Designing a minibinder against bacterial D-aminoacyl-tRNA deacylase

The binder covers a patch of D-aminoacyl-tRNA deacylase made of an exposed β-strand, a neighbouring helix and nearby loops. No binder here has been made or tested; all structures and binding effects are predicted.

Target: MRVIVQRVLSASVASGDESAVHIGPGLLVLSGIAPADDQAALGWMCRKVVNLRIFDDEAGRMNRSVKDIGGEILLVSQFTLYSDVSSGNRPGFSGAAGYDIAKPLFEKFHQMVQQEMERPVATGWYGEHMQVALVNDGPVTLIIDSPTRS

Starting binder, 84 residues: SSKFARFRIRLSEEAFKSKEEALRAVEELIEKVREAVREGKTDIVVIIEEEDLPQVEEAFDQAVGEAMKVAKGLNLTIIIQPPQ

Here is the predicted structure of the unmutated complex.
Amino acid sequence: MRVIVQRVLSASVASGDESAVHIGPGLLVLSGIAPADDQAALGWMCRKVVNLRIFDDEAGRMNRSVKDIGGEILLVSQFTLYSDVSSGNRPGFSGAAGYDIAKPLFEKFHQMVQQEMERPVATGWYGEHMQVALVNDGPVTLIIDSPTRS
Amino acid sequence: SSKFARFRIRLSEEAFKSKEEALRAVEELIEKVREAVREGKTDIVVIIEEEDLPQVEEAFDQAVGEAMKVAKGLNLTIIIQPPQ
């Protein structure tokens, strides 16, 4: 499993005529599912995302998680995180799971993150064309790959 | 001229036998990042290769937190991946 985590002052996602989904201070999390991803990979990533200490406390120390600050998470599916351009300028995406495998795992990941946060986690519409807007707070960007079993 | 610096640390059982060894390696990493910032680097990449092990958790948190502190206001990217 691969995610990009961006620390944000705000983020939103919209699709078609749907009302936009918004968050305030917190994390925008773009996620891609690999075919071999399982419960252990989802769990590890969930704990990593929720417990990342990338927010300042009142003393300016980087020792608080998004949960500690009462922040929000916007979770968005993004299979293109598995882009491969090693063979040219046309990206391949063979590292990403297909829709029928990836959608249930993404939905499980969303439920797990929501359980760990102990509050609602915002999400978009799996498989739809979406407009994502954000104000990055930093900028701070983390690229995270879950462990794989050999 | 390059305004870009890349740093890598491996937080794994093979690399360290104790939490204290892992924390010392993080301190060395952060001093290198601090030196690069003093030299005028503006684009910092820190690659953390991490195993899912209890003994590296504090070192991981310190690596992320200190890198963000030292590179505050710069273009910082942190890459977290399993060891090779």

Each trial makes one substitution in the template, the best binder so far.

Q: The binder's Glu50 forms a salt bridge with target Lys48. Would Glu50→Ile loosen its grip?

A: No, the predicted grip stays about the same. Ile50 leans on target Trp44 instead, apparently an even trade. The template keeps Glu50.

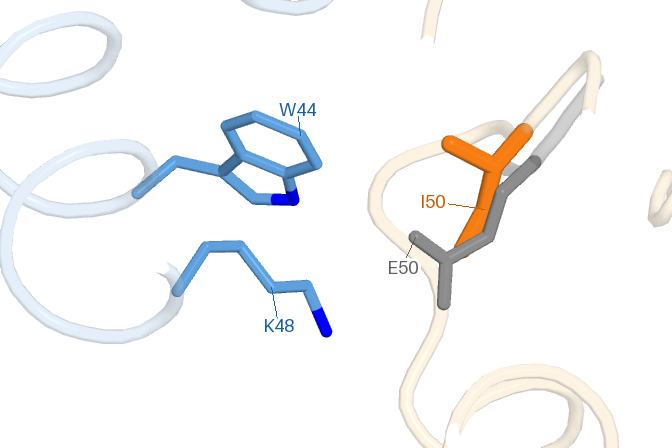
Glu50→Ile beside target Trp44 and Lys48, with the old side chain gray, the new one orange and target residues blue. Throughout, dashed lines are the polar contacts of just the one model drawn; a bond that most other predictions lack is treated as absent in the text.

Q: The binder's loop residue Asp52 rests against target Trp44. Does Asp52→Glu undermine the template?

A: No, it keeps pace in the prediction. The longer acid still meets Trp44 and reaches target Arg47, but exposed salt bridges often add little. Asp52 stays.

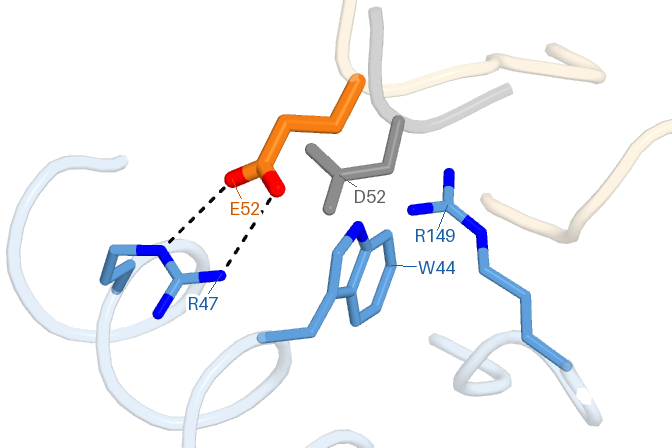
Asp52→Glu with target Trp44, Arg47 and Arg149.

Q: Asn75, on the binder's third strand, grazes target Pro139. Is Asn75→Met beneficial, detrimental or neutral?

A: Neutral, as modelled. Methionine lies more fully against the proline, seemingly too small a gain to matter, and is not kept.

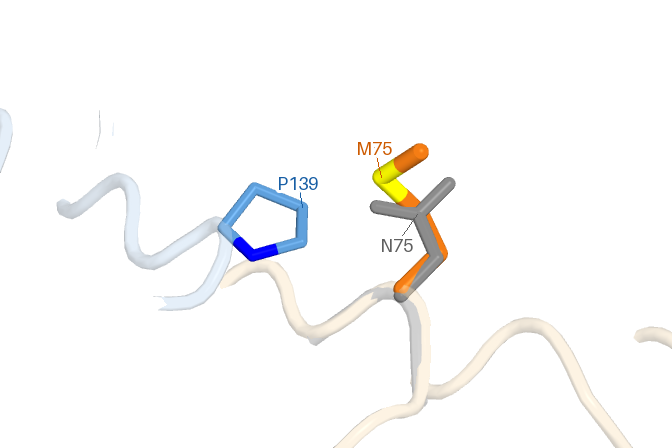
Asn75→Met with target Pro139.

Q: The binder's Pro82 sits in a loop against target Asp145 and Pro147. How does Pro82→Tyr affect the favourability of binding?

A: Predicted favourability drops sharply, and the variant cannot be placed reliably on the target. Tyrosine may be too bulky, or the loop may need proline's rigidity. Pro82 stays.

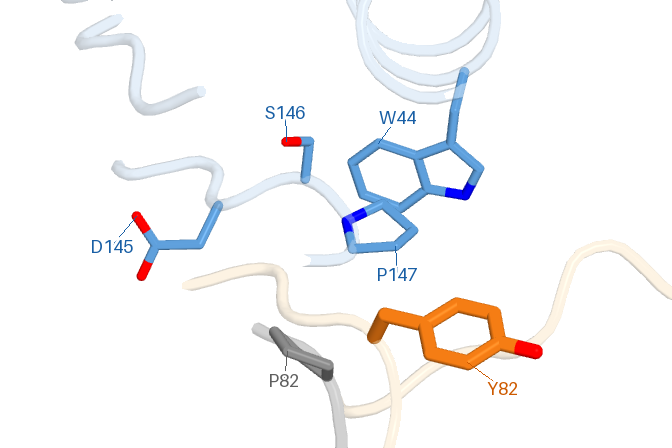
Pro82→Tyr with target Trp44, Asp145, Ser146 and Pro147.

Q: Met68, on the binder's second helix, touches target Ile54, Met62 and Val140. Is binding preserved, improved or reduced by Met68→Leu?

A: Predicted binding is preserved. Leucine, similarly sized and nonpolar, meets the same residues. The template is unchanged.

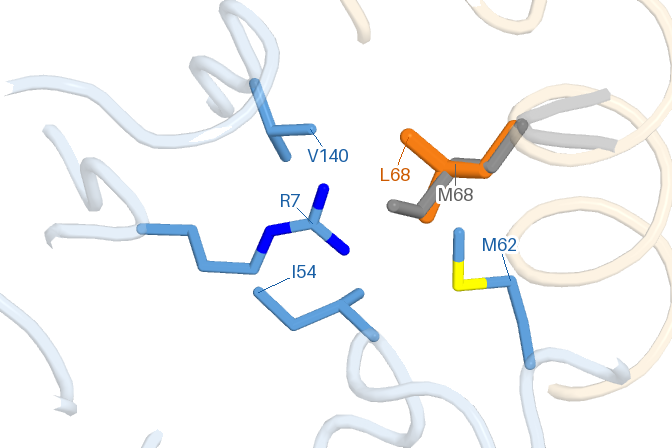
Met68→Leu with target Ile54, Met62 and Val140.

Q: Would Met68→Thr, at that same hydrophobic patch, cost the binder its grip?

A: No, the predicted grip tightens greatly, and this becomes the template. Thr68 retains only target Ile54, but elsewhere binder Lys72 forms a salt bridge with target Asp56, Asn75 settles against target Pro139, and Leu76 makes a backbone hydrogen bond to that proline. A side chain smaller than methionine or leucine probably lets this end of the binder sit closer.

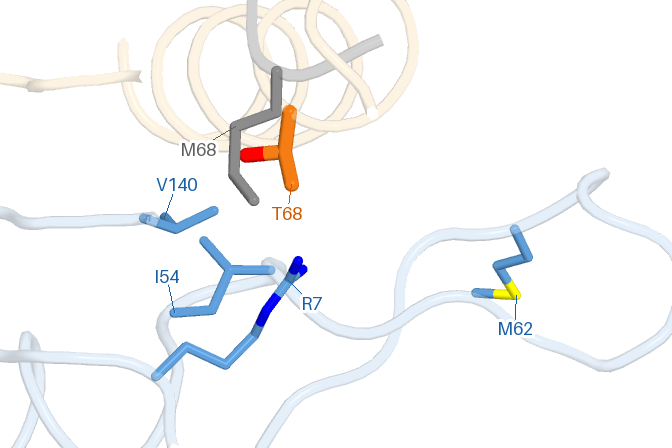
Met68→Thr with target Ile54, Met62 and Val140.

Q: Binder Asp52 still touches target Trp44. Does Asp52→Glu undermine the new template?

A: No, computed binding again holds level. The salt bridge to target Arg47 returns, while binder Phe60 leaves target Leu52 and binder Lys72 leaves target Asp56. These changes may cancel, and Asp52 stays.

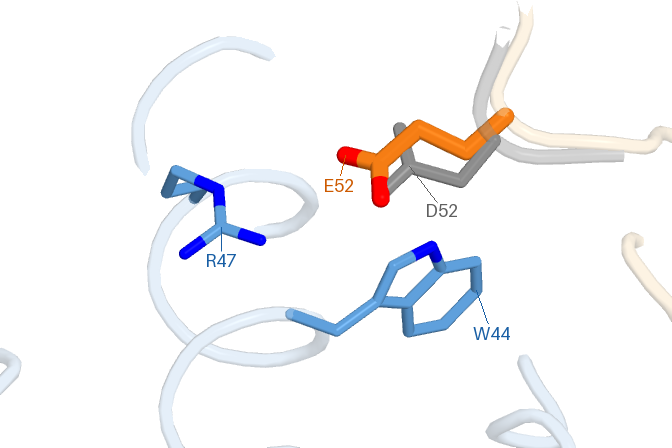
Asp52→Glu with target Trp44 and Arg47.

Q: The binder's helical Lys69 hydrogen-bonds to the backbone of target Arg61 and lies against target Asn63. Which label suits Lys69→Leu: beneficial, detrimental or neutral?

A: Detrimental, by prediction. Leucine only brushes target Asp56, Gly60 and Asn63. This polar loop probably prefers a long, positively charged neighbour, so Lys69 stays.

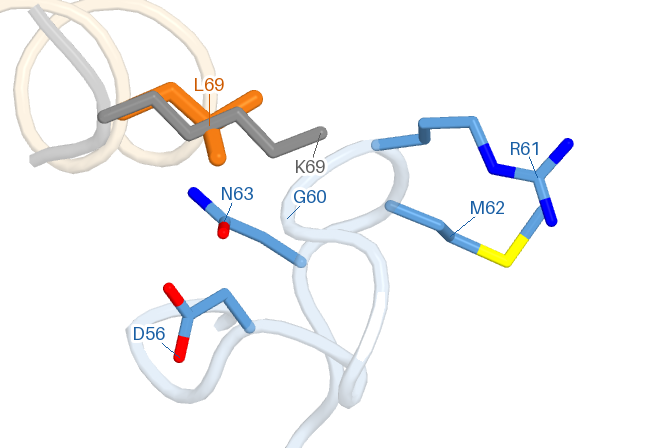
Lys69→Leu with the target loop around Asp56, Arg61 and Asn63.

Q: The binder's loop residue Phe16 has no lasting contact with the target. What does Phe16→Tyr do to the favourability of binding?

A: Computed favourability is essentially unaffected. Tyrosine is also out of reach, so its hydroxyl finds no target partner. It is not adopted.

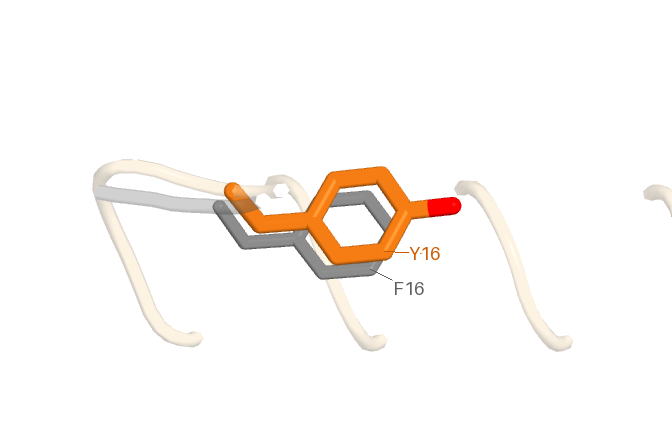
Phe16→Tyr, with no target residue near enough to draw.

Q: The backbone of the binder's strand residue Leu76 hydrogen-bonds to target Pro139 and Thr141. Does Leu76→Ile preserve, improve or reduce binding?

A: It preserves modelled binding. The backbone bonds persist, as suits a strand-friendly residue, and both Ile76 and binder Thr68 now touch target Val140 without evident benefit. Leu76 stays.

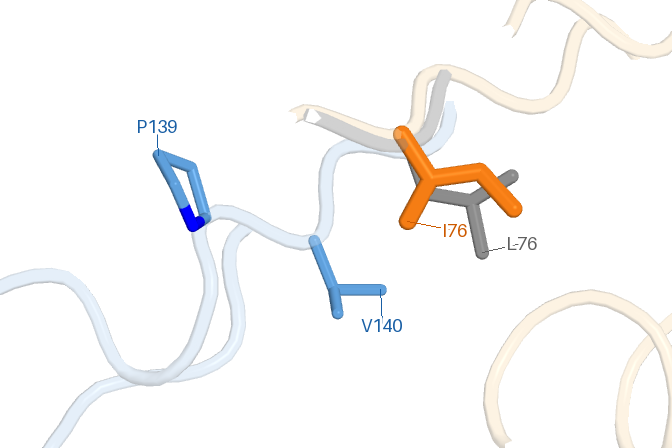
Leu76→Ile with target Pro139 and Val140.

Q: Binder Ile78 pairs through its backbone with target Thr141 and Ile143, its side chain against target Leu142. Would Ile78→Lys weaken the grip?

A: Yes, the predicted grip loosens drastically, and no dependable bound arrangement emerges. Burying a charge beside Leu142 is probably too costly. Ile78 stays.

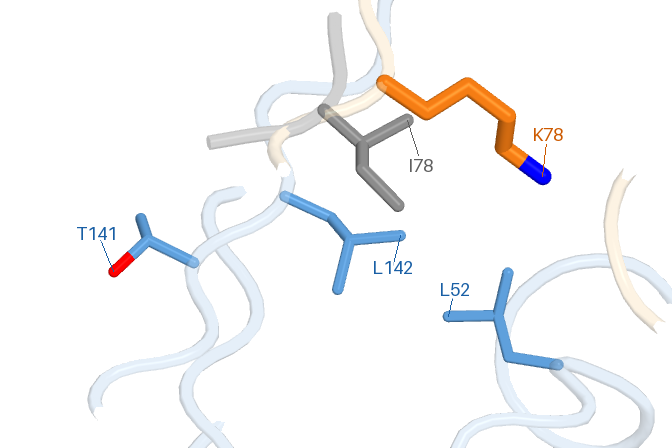
Ile78→Lys laid onto the template's pose, with target Leu52, Thr141 and Leu142.

Q: Binder Lys69 contacts target Asn63 and the backbone of target Arg61. Does Lys69→Arg undermine the template?

A: No, it is predicted to keep pace, and is not adopted. Arginine only skims the target loop, including Asp56, and lacks the hydrogen bond. Since leucine also lacks it and fares worse, charge or length may matter more than that bond.

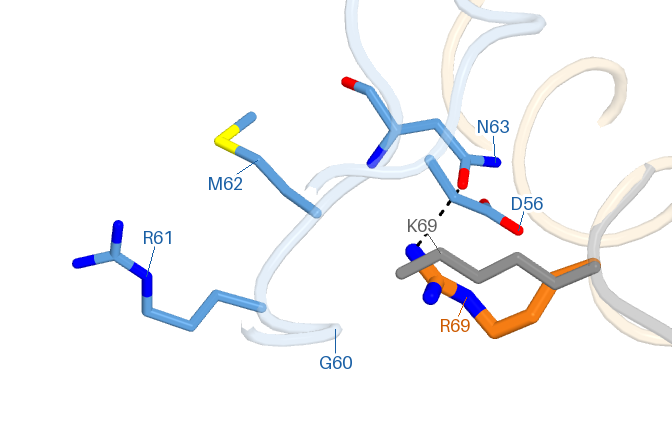
Lys69→Arg with the target loop around Asp56, Arg61 and Asn63.

Q: Glu50, on the binder's second strand, still pairs with target Lys48. Is Glu50→Pro beneficial, detrimental or neutral?

A: Neutral, in the prediction. Pro50 makes no persistent target contact. Binder Pro82 gains target Trp44 and Ser146, while binder Phe60 loses target Leu52. The salt bridge looks dispensable, but the template is unchanged.

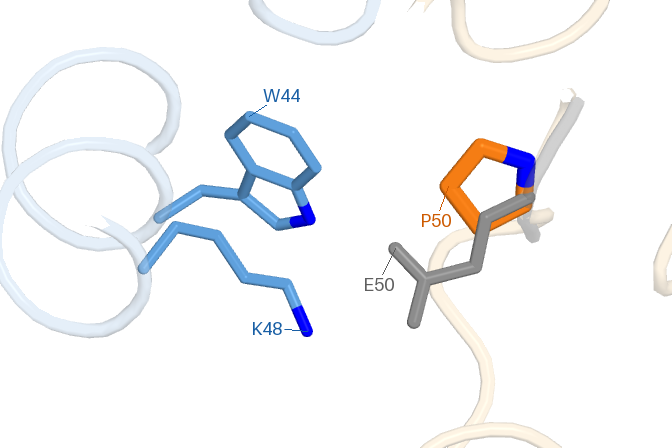
Glu50→Pro with target Trp44 and Lys48.

Q: Binder Ile78 lies against target Leu142 within the paired strands. How does Ile78→Asn affect the favourability of binding?

A: Predicted favourability falls steeply. Asparagine keeps the backbone bonds and the Leu142 contact, but binder Asn75 and Leu76 lose target Pro139. Binder Thr68 shifts from target Ile54 to Val140, and binder Thr77 meets target Ile143. Taken with lysine, this suggests the site rejects polar side chains, charged or not. Ile78 stays.

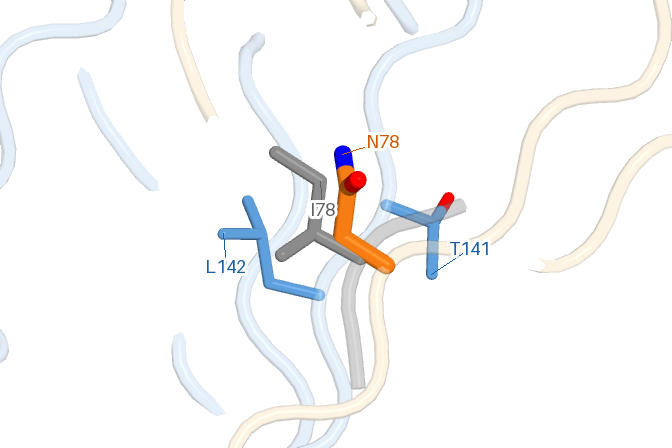
Ile78→Asn with target Thr141 and Leu142.

Q: With binder Glu50 still bridging to target Lys48, is binding preserved, improved or reduced by Glu50→Leu?

A: Predicted binding is improved, and this becomes the template. Leu50 rests on target Trp44 and binder Pro82 gains target Thr148, although binder Phe60 loses target Leu52 and binder Asp61 loses its salt bridge with target Arg53. Leucine may fit the tryptophan especially well. Isoleucine touches it without gain on the starting binder, however, so the contacts alone do not explain the result.

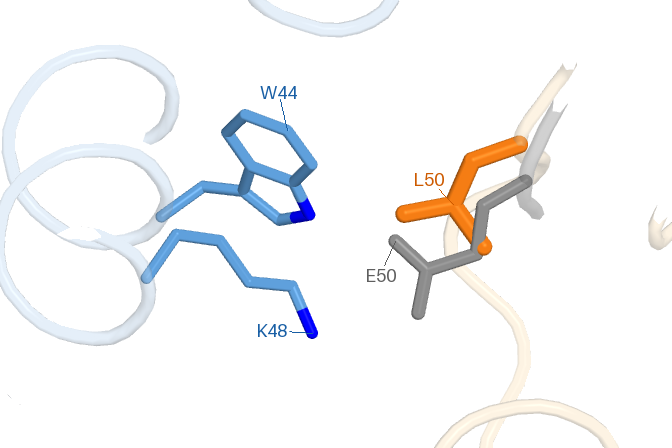
Glu50→Leu with target Trp44 and Lys48.

Q: Binder Asp52 now touches target Trp44 and Pro147. Would Asp52→Tyr loosen the grip?

A: Yes, the modelled grip loosens. Tyrosine meets the same residues, but binder Pro82 loses target Pro147 and Thr148. The ring, bulkier than either acid, may crowd that loop away. Asp52 stays.

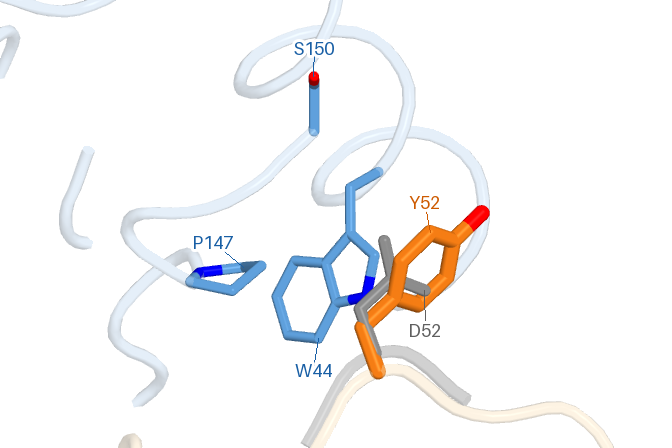
Asp52→Tyr with target Trp44, Pro147 and Ser150.

Q: Binder Leu76 still makes backbone bonds to target Pro139 and Thr141. Does Leu76→Ile undermine the current template?

A: No, predicted binding keeps pace. The bonds remain, and Ile76 and binder Thr68 again reach target Val140, which seems to add little. Leu76 stays.

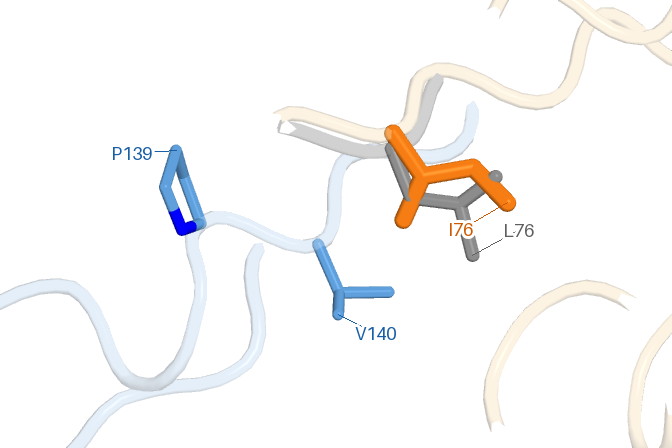
Leu76→Ile with target Pro139 and Val140.

Q: The binder's strand residue Ile79 lies against target Ile143. Is Ile79→Val beneficial, detrimental or neutral?

A: Neutral, as computed. Valine keeps that contact, so a smaller branched side chain apparently suffices. Binder Leu50 loses target Trp44 and binder Asp52 loses target Pro147, at no clear cost. Ile79 stays.

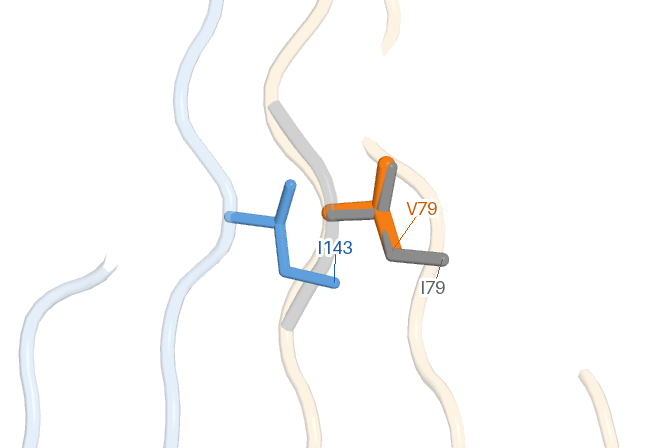
Ile79→Val with target Ile143.

The best design carries Met68→Thr and Glu50→Leu. It is predicted to bind far better than the starting binder, with a confidently modelled interface.

Final binder: SSKFARFRIRLSEEAFKSKEEALRAVEELIEKVREAVREGKTDIVVIIELEDLPQVEEAFDQAVGEATKVAKGLNLTIIIQPPQ

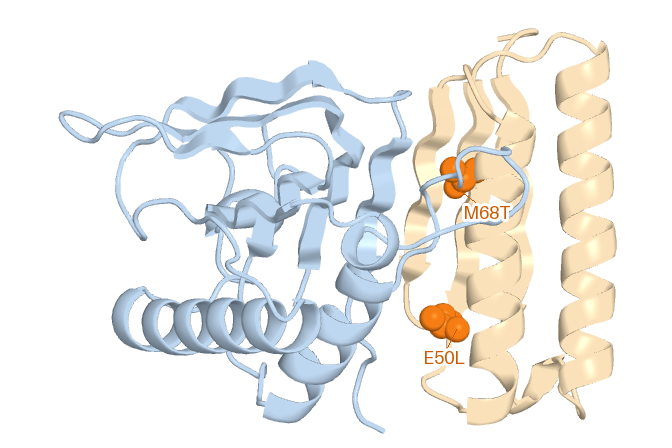
The final complex, with the target pale blue, the binder pale orange and side chains that differ from the start as orange spheres.

What does this target want? The predictions favor a binder strand whose backbone, at positions 76, 78 and 80, pairs with the target from Pro139 to Asp145. Its side chains are nonpolar: isoleucine at 78 against target Leu142, isoleucine at 80 against target Ile144, leucine or isoleucine at 76, and isoleucine or valine at 79.

On the binder's helix, they favor a small threonine at 68 beside target Ile54 and a long, positive side chain at 69, while Phe60 lies against target Lys48. Near target Trp44 and Pro147, they favor leucine at binder position 50, an acid at 52 and proline at 82. They count against polar residues at 78, leucine at 69 and bulky tyrosine at 52 or 82, and give little reward for adding an exposed salt bridge.